A phenylalanine on the face of a helix, with aliphatic side chains and several arginines nearby, was the most distinctive residue of the site studied here. The target was a type II toxin-antitoxin system RelE/ParE family toxin from Actinomycetes, and the binder was an antibody Fv. All structures and changes in binding were computed, and none was measured at the bench.

Target sequence: MRYDTVFRPEARAEIRKLPRNVAVKVFRKLPELENDPWAFGTTALVGNPEVRRLRVLAYRVIYTVEQGRMIIWAVHVGHRSDVYD

Starting Fv: VH: EVQLQQSGAELVRPGALVKLSCKASGFNLYYFSIHWVKQRPEQGLELIGWIDTLYRSLIYDPKFQDKASITADTSSNTAYLQLSSLTSEDTAVYYCARESYLTLIYWGQGTTLTVSS VL: DIKMTQSPSSMSASLGESVTITCKASRDIEGWLSWYQQKPWKSPKTLIYYTDDLKDGVPSRFSGSGSGQDYSLTISSLESDDTATYYCLQDYDKIYTFGSGTKLELK

Predicted structure:
């Protein structure tokens, strides 16, 4: 099943402010997630299992999965414990 | 499969009004912005404006603000471009396009508008 | 609005050569630059977004580069199928603006 990516306004603004190398990696990961939003390297958020997280270097992409859509809510610097857990 | 199917060619007289359609299939128009692009014969591409129903955004390039009216009907999954007070300068191919990855990815086939006296 | 100065307006090249098309933005667009290919009587086709990200299915002989105000599209190992008009697009601002286009013909 293929999913369509939708950016919330806040996430759109955050992506435009990312360091270039991070933004490139985010965009290159999106096609893989559109085929499988639960792909290896993604995790559920503790305390809210419907919210998913993808790590890109020091950054996190926060998203939810709906019928046929992947909703990107935020892209921000990850907490240190999130990086190594 | 994402597709944008545009309405057929139009031949109209100066001063008339025309409404062009762009029917989406394979996605819900509510969640994606639709852009309209003009291309005059042997000339480049110009953005007219875009509509985003989810965020209630409707933006026009200033040069088209008094010429164009963009609407969308989510029940029919169709976007519309209305052009008024037509002149020969409006003779062009008009494209609709859906944004993805923060740029225009899916394009309609274009609608040819000819304004002829 | 952001003006895009694209050059050259047209060019001829031979099979197997490399060509480079440039776009200059009137201000820093932070890499938010896409490249499109358009063949006669066809709608534009996306080649590259965000400076150098190749859209799926686009041959690797197409490449993008640049930063700030200055961007380029390079087509290496030209094939006859590359005969087309190429456009850059800044997608940094609320209102996207296209370059004027570059018509590429193979001799």

Binder residues are marked VH or VL and numbered sequentially along each chain; unmarked residues belong to the target. Each variant was made from, and compared with, the best design so far, termed the current lead.

The first variant, combining VH Tyr31 to Arg with VH Leu102 to Tyr, was predicted to diminish binding. VH Tyr31 in CDR-H1 had hydrogen-bonded to Arg69, while VH Leu102 in CDR-H3 had nestled among Phe7, Arg12, Ile15, Arg16 and Phe27. No reliable pose emerged, so charge repulsion near Arg69 and a poorly accommodated hydroxyl both remained possible causes.

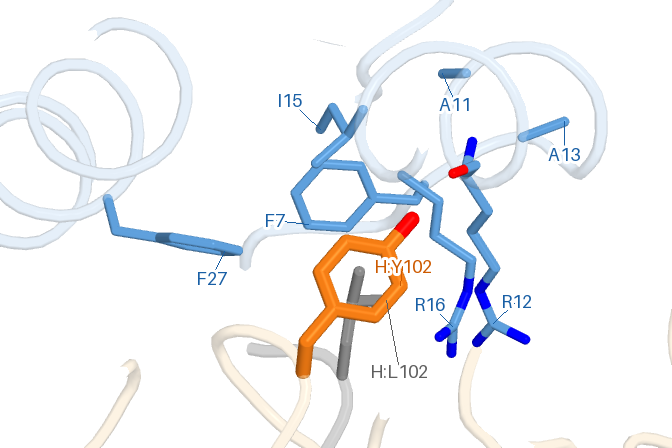
VH Leu102 to Tyr, with the old side chain in gray, the new one in orange and target residues, including Phe7, Ile15 and Phe27, in blue. Only one of the repeated predictions is pictured each time, with dashes for its possible hydrogen bonds; a bond that most other predictions lack is treated as absent in the text.

VH Glu99 to Tyr was also predicted to diminish binding. The CDR-H3 glutamate had formed a salt bridge with Arg12, which a bulky neutral ring could not reproduce, and the variant could not be placed with confidence.

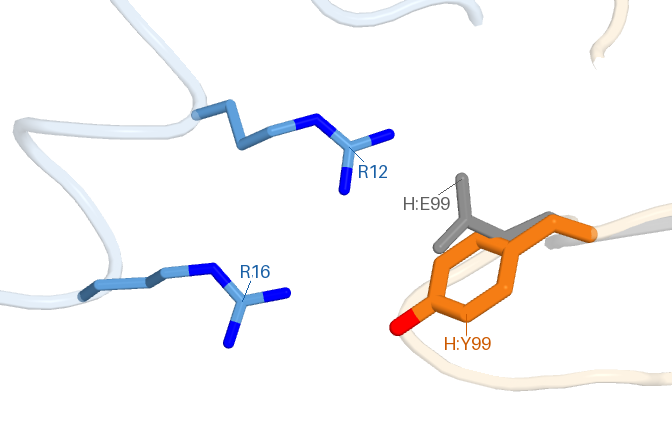
VH Glu99 to Tyr near Arg12 and Arg16, laid onto the earlier design's pose.

Pairing VH Leu102 to Tyr with VL Asp91 to Ile diminished predicted binding. VL Asp91 in CDR-L3 had made a backbone hydrogen bond to Arg16, and the new complex was too uncertain to interpret. Tyrosine at VH position 102 had now appeared in two unfavorable variants, although never alone.

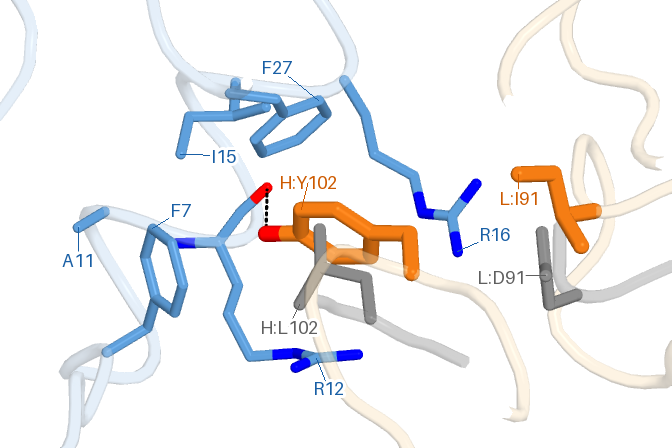
VH Leu102 to Tyr and VL Asp91 to Ile, with Phe7, Arg12, Arg16 and Phe27.

Together, VH Tyr101 to Met and VL Tyr50 to Ala were predicted to diminish binding. VH Tyr101 in CDR-H3 had rested against Phe27 and Leu30 and hydrogen-bonded to Glu34, while VL Tyr50 in CDR-L2 had covered Ala23, Val24 and Phe27. Removing both rings plausibly cost much hydrophobic contact, but no dependable pose was obtained.

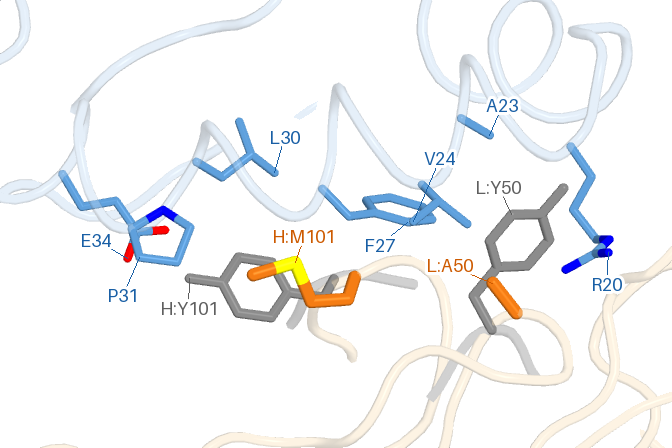
VH Tyr101 to Met and VL Tyr50 to Ala, with Ala23, Val24, Phe27, Leu30 and Glu34.

With VH Tyr101 to Lys alone, binding was again predicted to diminish. Lysine might in principle have paired with Glu34, yet the model settled on no clear pose. This suggested that a positive charge was a poor substitute for a ring against Phe27 and Leu30.

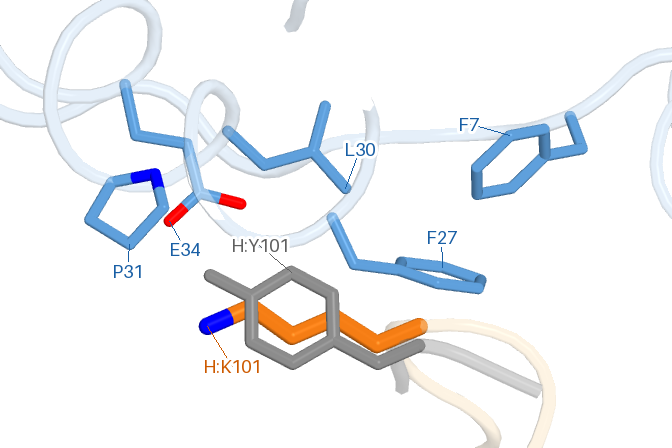
VH Tyr101 to Lys beside Phe27, Leu30, Pro31 and Glu34.

VH Leu102 to Phe was predicted to boost binding, and the variant became the current lead. Phenylalanine met the same partners as leucine: Phe7, Arg12, Ile15, Arg16 and Phe27. It probably filled this pocket more fully, without tyrosine's need to satisfy a hydroxyl.

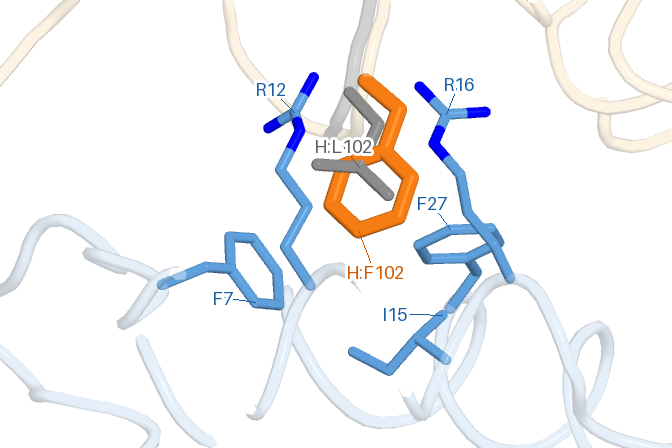
VH Leu102 to Phe among Phe7, Arg12, Ile15, Arg16 and Phe27.

VH Leu29 to Val left predicted binding essentially unchanged and was not kept. Neither side chain at this CDR-H1 position made lasting contact with the target.

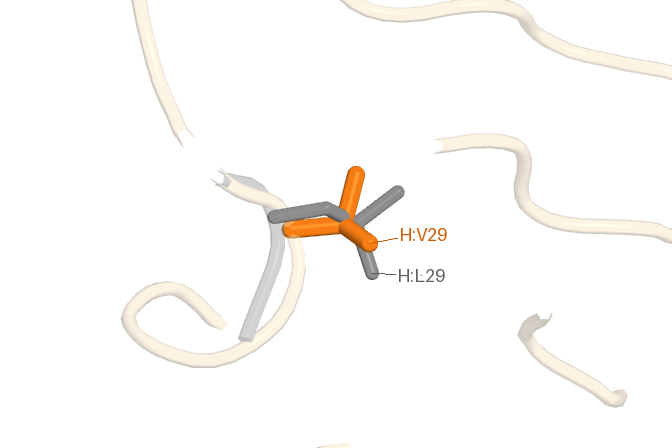
VH Leu29 to Val, with no target residue close enough to be drawn.

A variant carrying VH Arg98 to Asn and VH Tyr101 to Asn was predicted to diminish binding sharply. In the current lead, the CDR-H3 arginine formed a salt bridge with Asp4, and the tyrosine touched Leu30 and Pro31 while bonding to Glu34. Short, neutral amides offered neither the charge nor the ring, but the two losses could not be separated and the pose was unresolved.

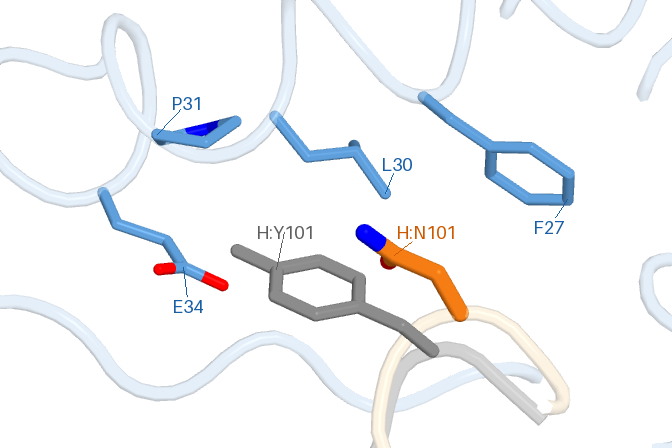
VH Tyr101 to Asn near Phe27, Leu30, Pro31 and Glu34.

VH Tyr55 to Gln together with VL Asp91 to Asn was predicted to boost binding greatly, and both were carried forward. In CDR-H2, glutamine kept the contact with Pro9 but gave up the tyrosine's packing on Arg8 and its hydrogen bond to the Phe7 backbone. VL Asn91 preserved the backbone bond to Arg16. Meanwhile, VH Phe32 and VH Tyr101 both reached Thr5, the latter with a hydrogen bond. The Fv may have settled closer to the target's strand, though neither mutation could be credited alone.

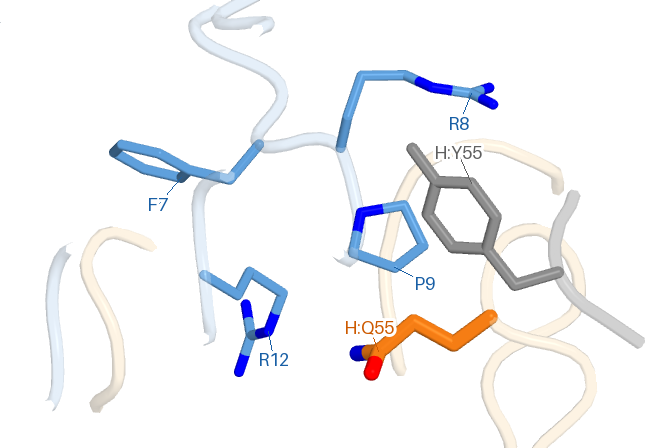
VH Tyr55 to Gln alongside Phe7, Arg8, Pro9 and Arg12.

For VH Phe32 to Tyr, the prediction was greatly diminished binding. The CDR-H1 phenylalanine had lain across Asp4, Thr5 and Val6. Tyrosine hydrogen-bonded to Asp4 and the Thr5 backbone but no longer packed against Thr5 or Val6. The VH Arg98 salt bridge and the VH Tyr101 contacts with Thr5 also disappeared, so the hydroxyl seemed to displace more than it added.

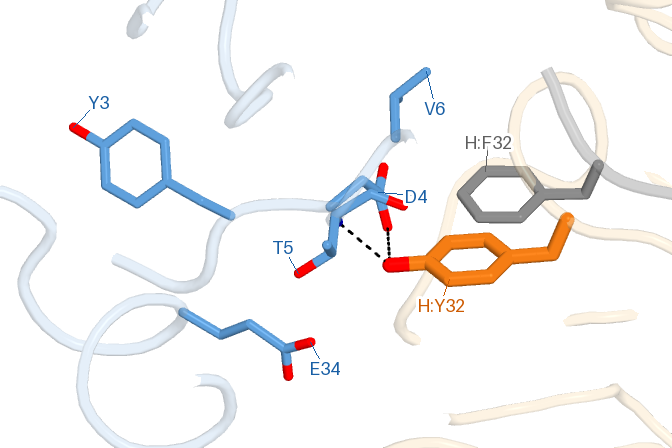
VH Phe32 to Tyr against Asp4, Thr5 and Val6.

VH Ser100 to Lys had little effect on predicted binding and was set aside. Where the CDR-H3 serine had made no stable contact, lysine formed salt bridges with Asp4 and Glu34, although VH Tyr101 withdrew from Thr5 and Phe7. Exposed ion pairs often yield little, because both partners must shed water.

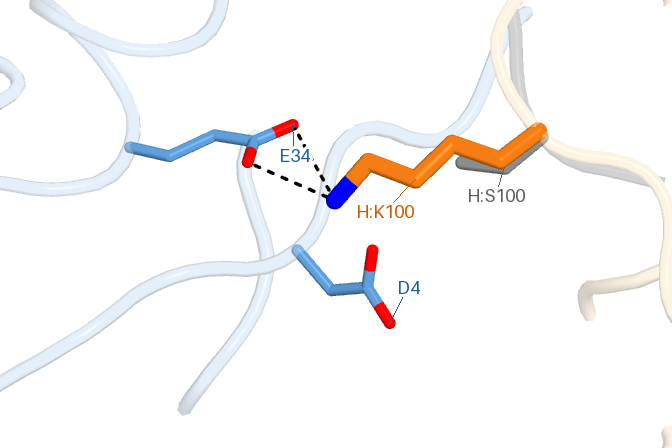
VH Ser100 to Lys with Asp4 and Glu34.

Combining VH Phe102 to Ile with VL Glu30 to Asp was predicted to diminish binding severely, and gave no trustworthy pose. VL Glu30 in CDR-L1 had only grazed Arg16, whereas VH Phe102 had occupied the pocket. A poor fit of the β-branched isoleucine was therefore the likelier cause, though it was not tested alone.

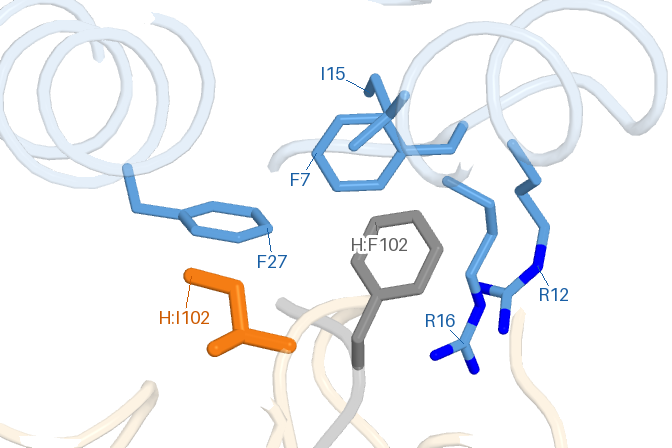
VH Phe102 to Ile among Phe7, Ile15, Arg16 and Phe27, laid onto the earlier design's pose.

VL Trp32 to Ile greatly diminished predicted binding. The CDR-L1 indole had spanned Ile15, Arg16 and Phe27, and the variant's placement was uncertain. Hydrophobicity alone appeared insufficient where a broad, flat ring had lain against an arginine and a phenylalanine.

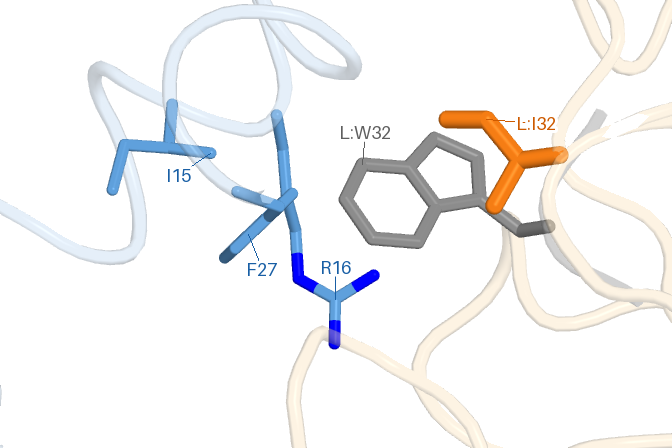
VL Trp32 to Ile facing Ile15, Arg16 and Phe27.

VH Glu99 to Gln was predicted to diminish binding markedly, again without a reliable pose. Glutamine retained the shape of glutamate but could not form the salt bridge with Arg12. Taken with the earlier tyrosine variant, this pointed to the negative charge itself as the requirement.

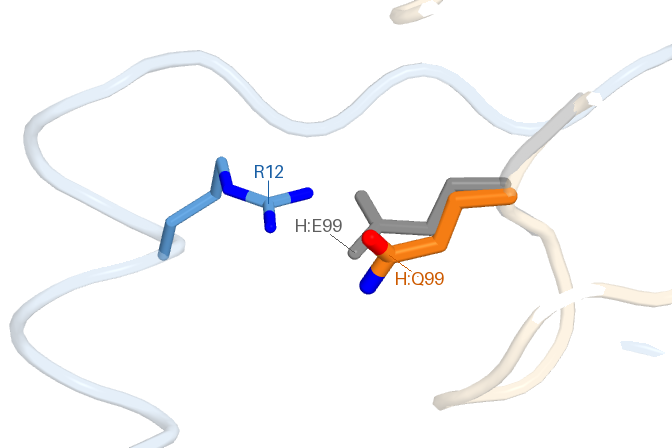
VH Glu99 to Gln near Arg12, laid onto the earlier design's pose.

After VL Tyr50 to Glu, predicted binding was much diminished. The tyrosine had shielded Ala23, Val24 and Phe27, a nonpolar patch presumably ill suited to a carboxylate despite the nearby Arg20. No well-defined complex was found.

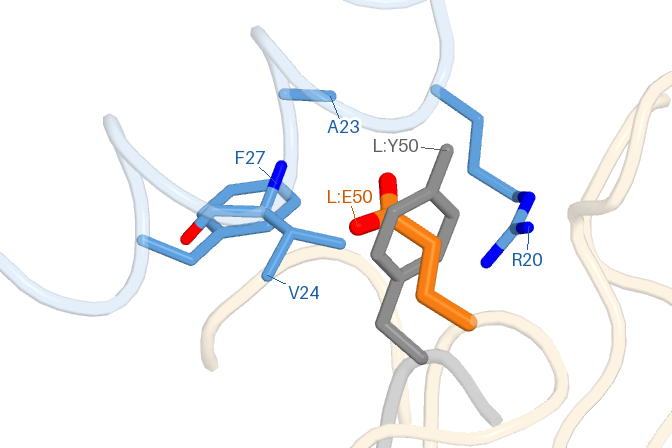
VL Tyr50 to Glu beside Arg20, Ala23, Val24 and Phe27.

VL Asp53 to Ile was predicted to boost binding and was adopted into the current lead. This CDR-L2 position exchanged a salt bridge with Arg28 for packing against Val24 and Phe27. Covering more of the hydrophobic helix face apparently outweighed both that ion pair and the accompanying loss of VH Tyr101 contacts with Thr5 and Phe7.

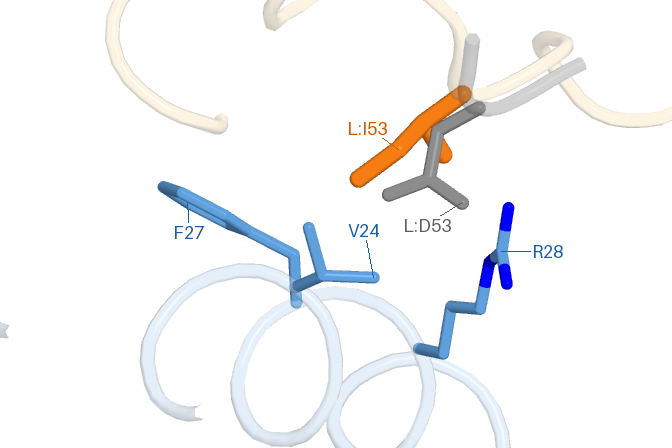
VL Asp53 to Ile with Val24, Phe27 and Arg28.

Predicted binding held about level with VH Phe102 to Met, so phenylalanine stayed. Methionine reached the same pocket residues, with only minor shifts elsewhere. A flexible, nonpolar chain thus seemed able to stand in for the ring.

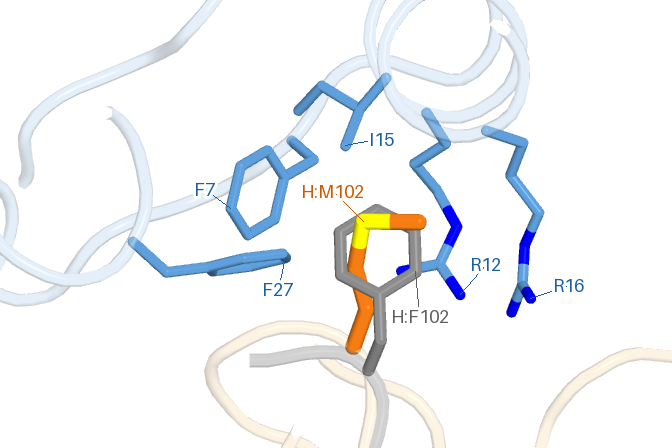
VH Phe102 to Met among Phe7, Arg12, Ile15, Arg16 and Phe27.

VH Asn28 to Tyr made no appreciable difference to predicted binding and was not retained. Both residues merely brushed Arg69 from CDR-H1, so the larger ring found little to engage.

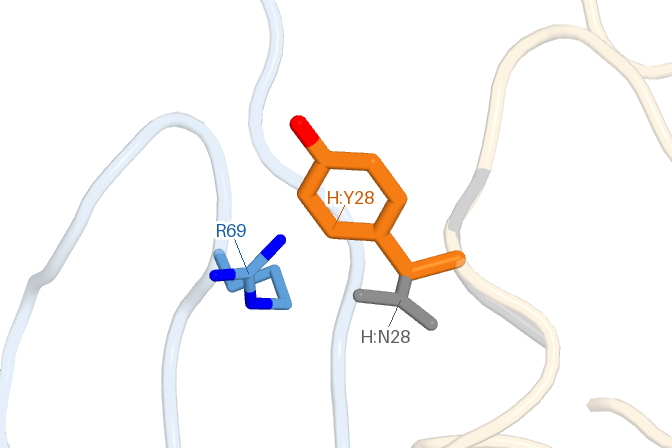
VH Asn28 to Tyr near Arg69.

The best design overall carried VH Tyr55 to Gln, VH Leu102 to Phe, VL Asp53 to Ile and VL Asp91 to Asn. Its interface was modelled with confidence, and its predicted binding far exceeded that of the starting Fv.

Final Fv: VH: EVQLQQSGAELVRPGALVKLSCKASGFNLYYFSIHWVKQRPEQGLELIGWIDTLQRSLIYDPKFQDKASITADTSSNTAYLQLSSLTSEDTAVYYCARESYFTLIYWGQGTTLTVSS VL: DIKMTQSPSSMSASLGESVTITCKASRDIEGWLSWYQQKPWKSPKTLIYYTDILKDGVPSRFSGSGSGQDYSLTISSLESDDTATYYCLQNYDKIYTFGSGTKLELK

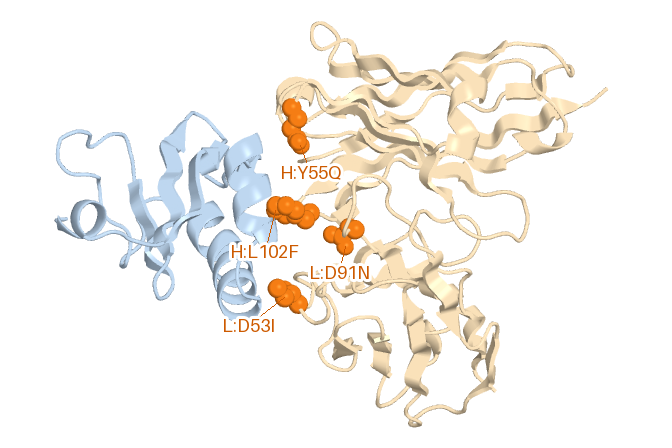
The whole final complex, with the target in pale blue, the Fv in pale orange and the side chains that differ from the start as orange spheres.

The predictions favored a binder that enclosed Phe27 and its neighbors in nonpolar side chains. The pocket between Phe7, Ile15 and Phe27 was best served by phenylalanine or methionine at VH position 102. Around it, the models preferred the broad rings of VL Trp32, VL Tyr50 and VH Tyr101, with VL Ile53 extending coverage over Val24 and VH Phe32 lying on the strand at Val6. Among charged contacts, VH Glu99 opposite Arg12 had the clearest support. The salt bridges from VH Arg98 to Asp4 and from VL Asp52 to Arg20 were also present in the best design but were never tested alone, and VH Gln55 and VL Asn91 were favored only as a pair. The changes to avoid, according to the predictions, were shrinking the rings around Phe27, placing charges against the nonpolar helix face, neutralizing the partner of Arg12 and adding a hydroxyl at VH position 32, with tyrosine and isoleucine at VH position 102 also suspect.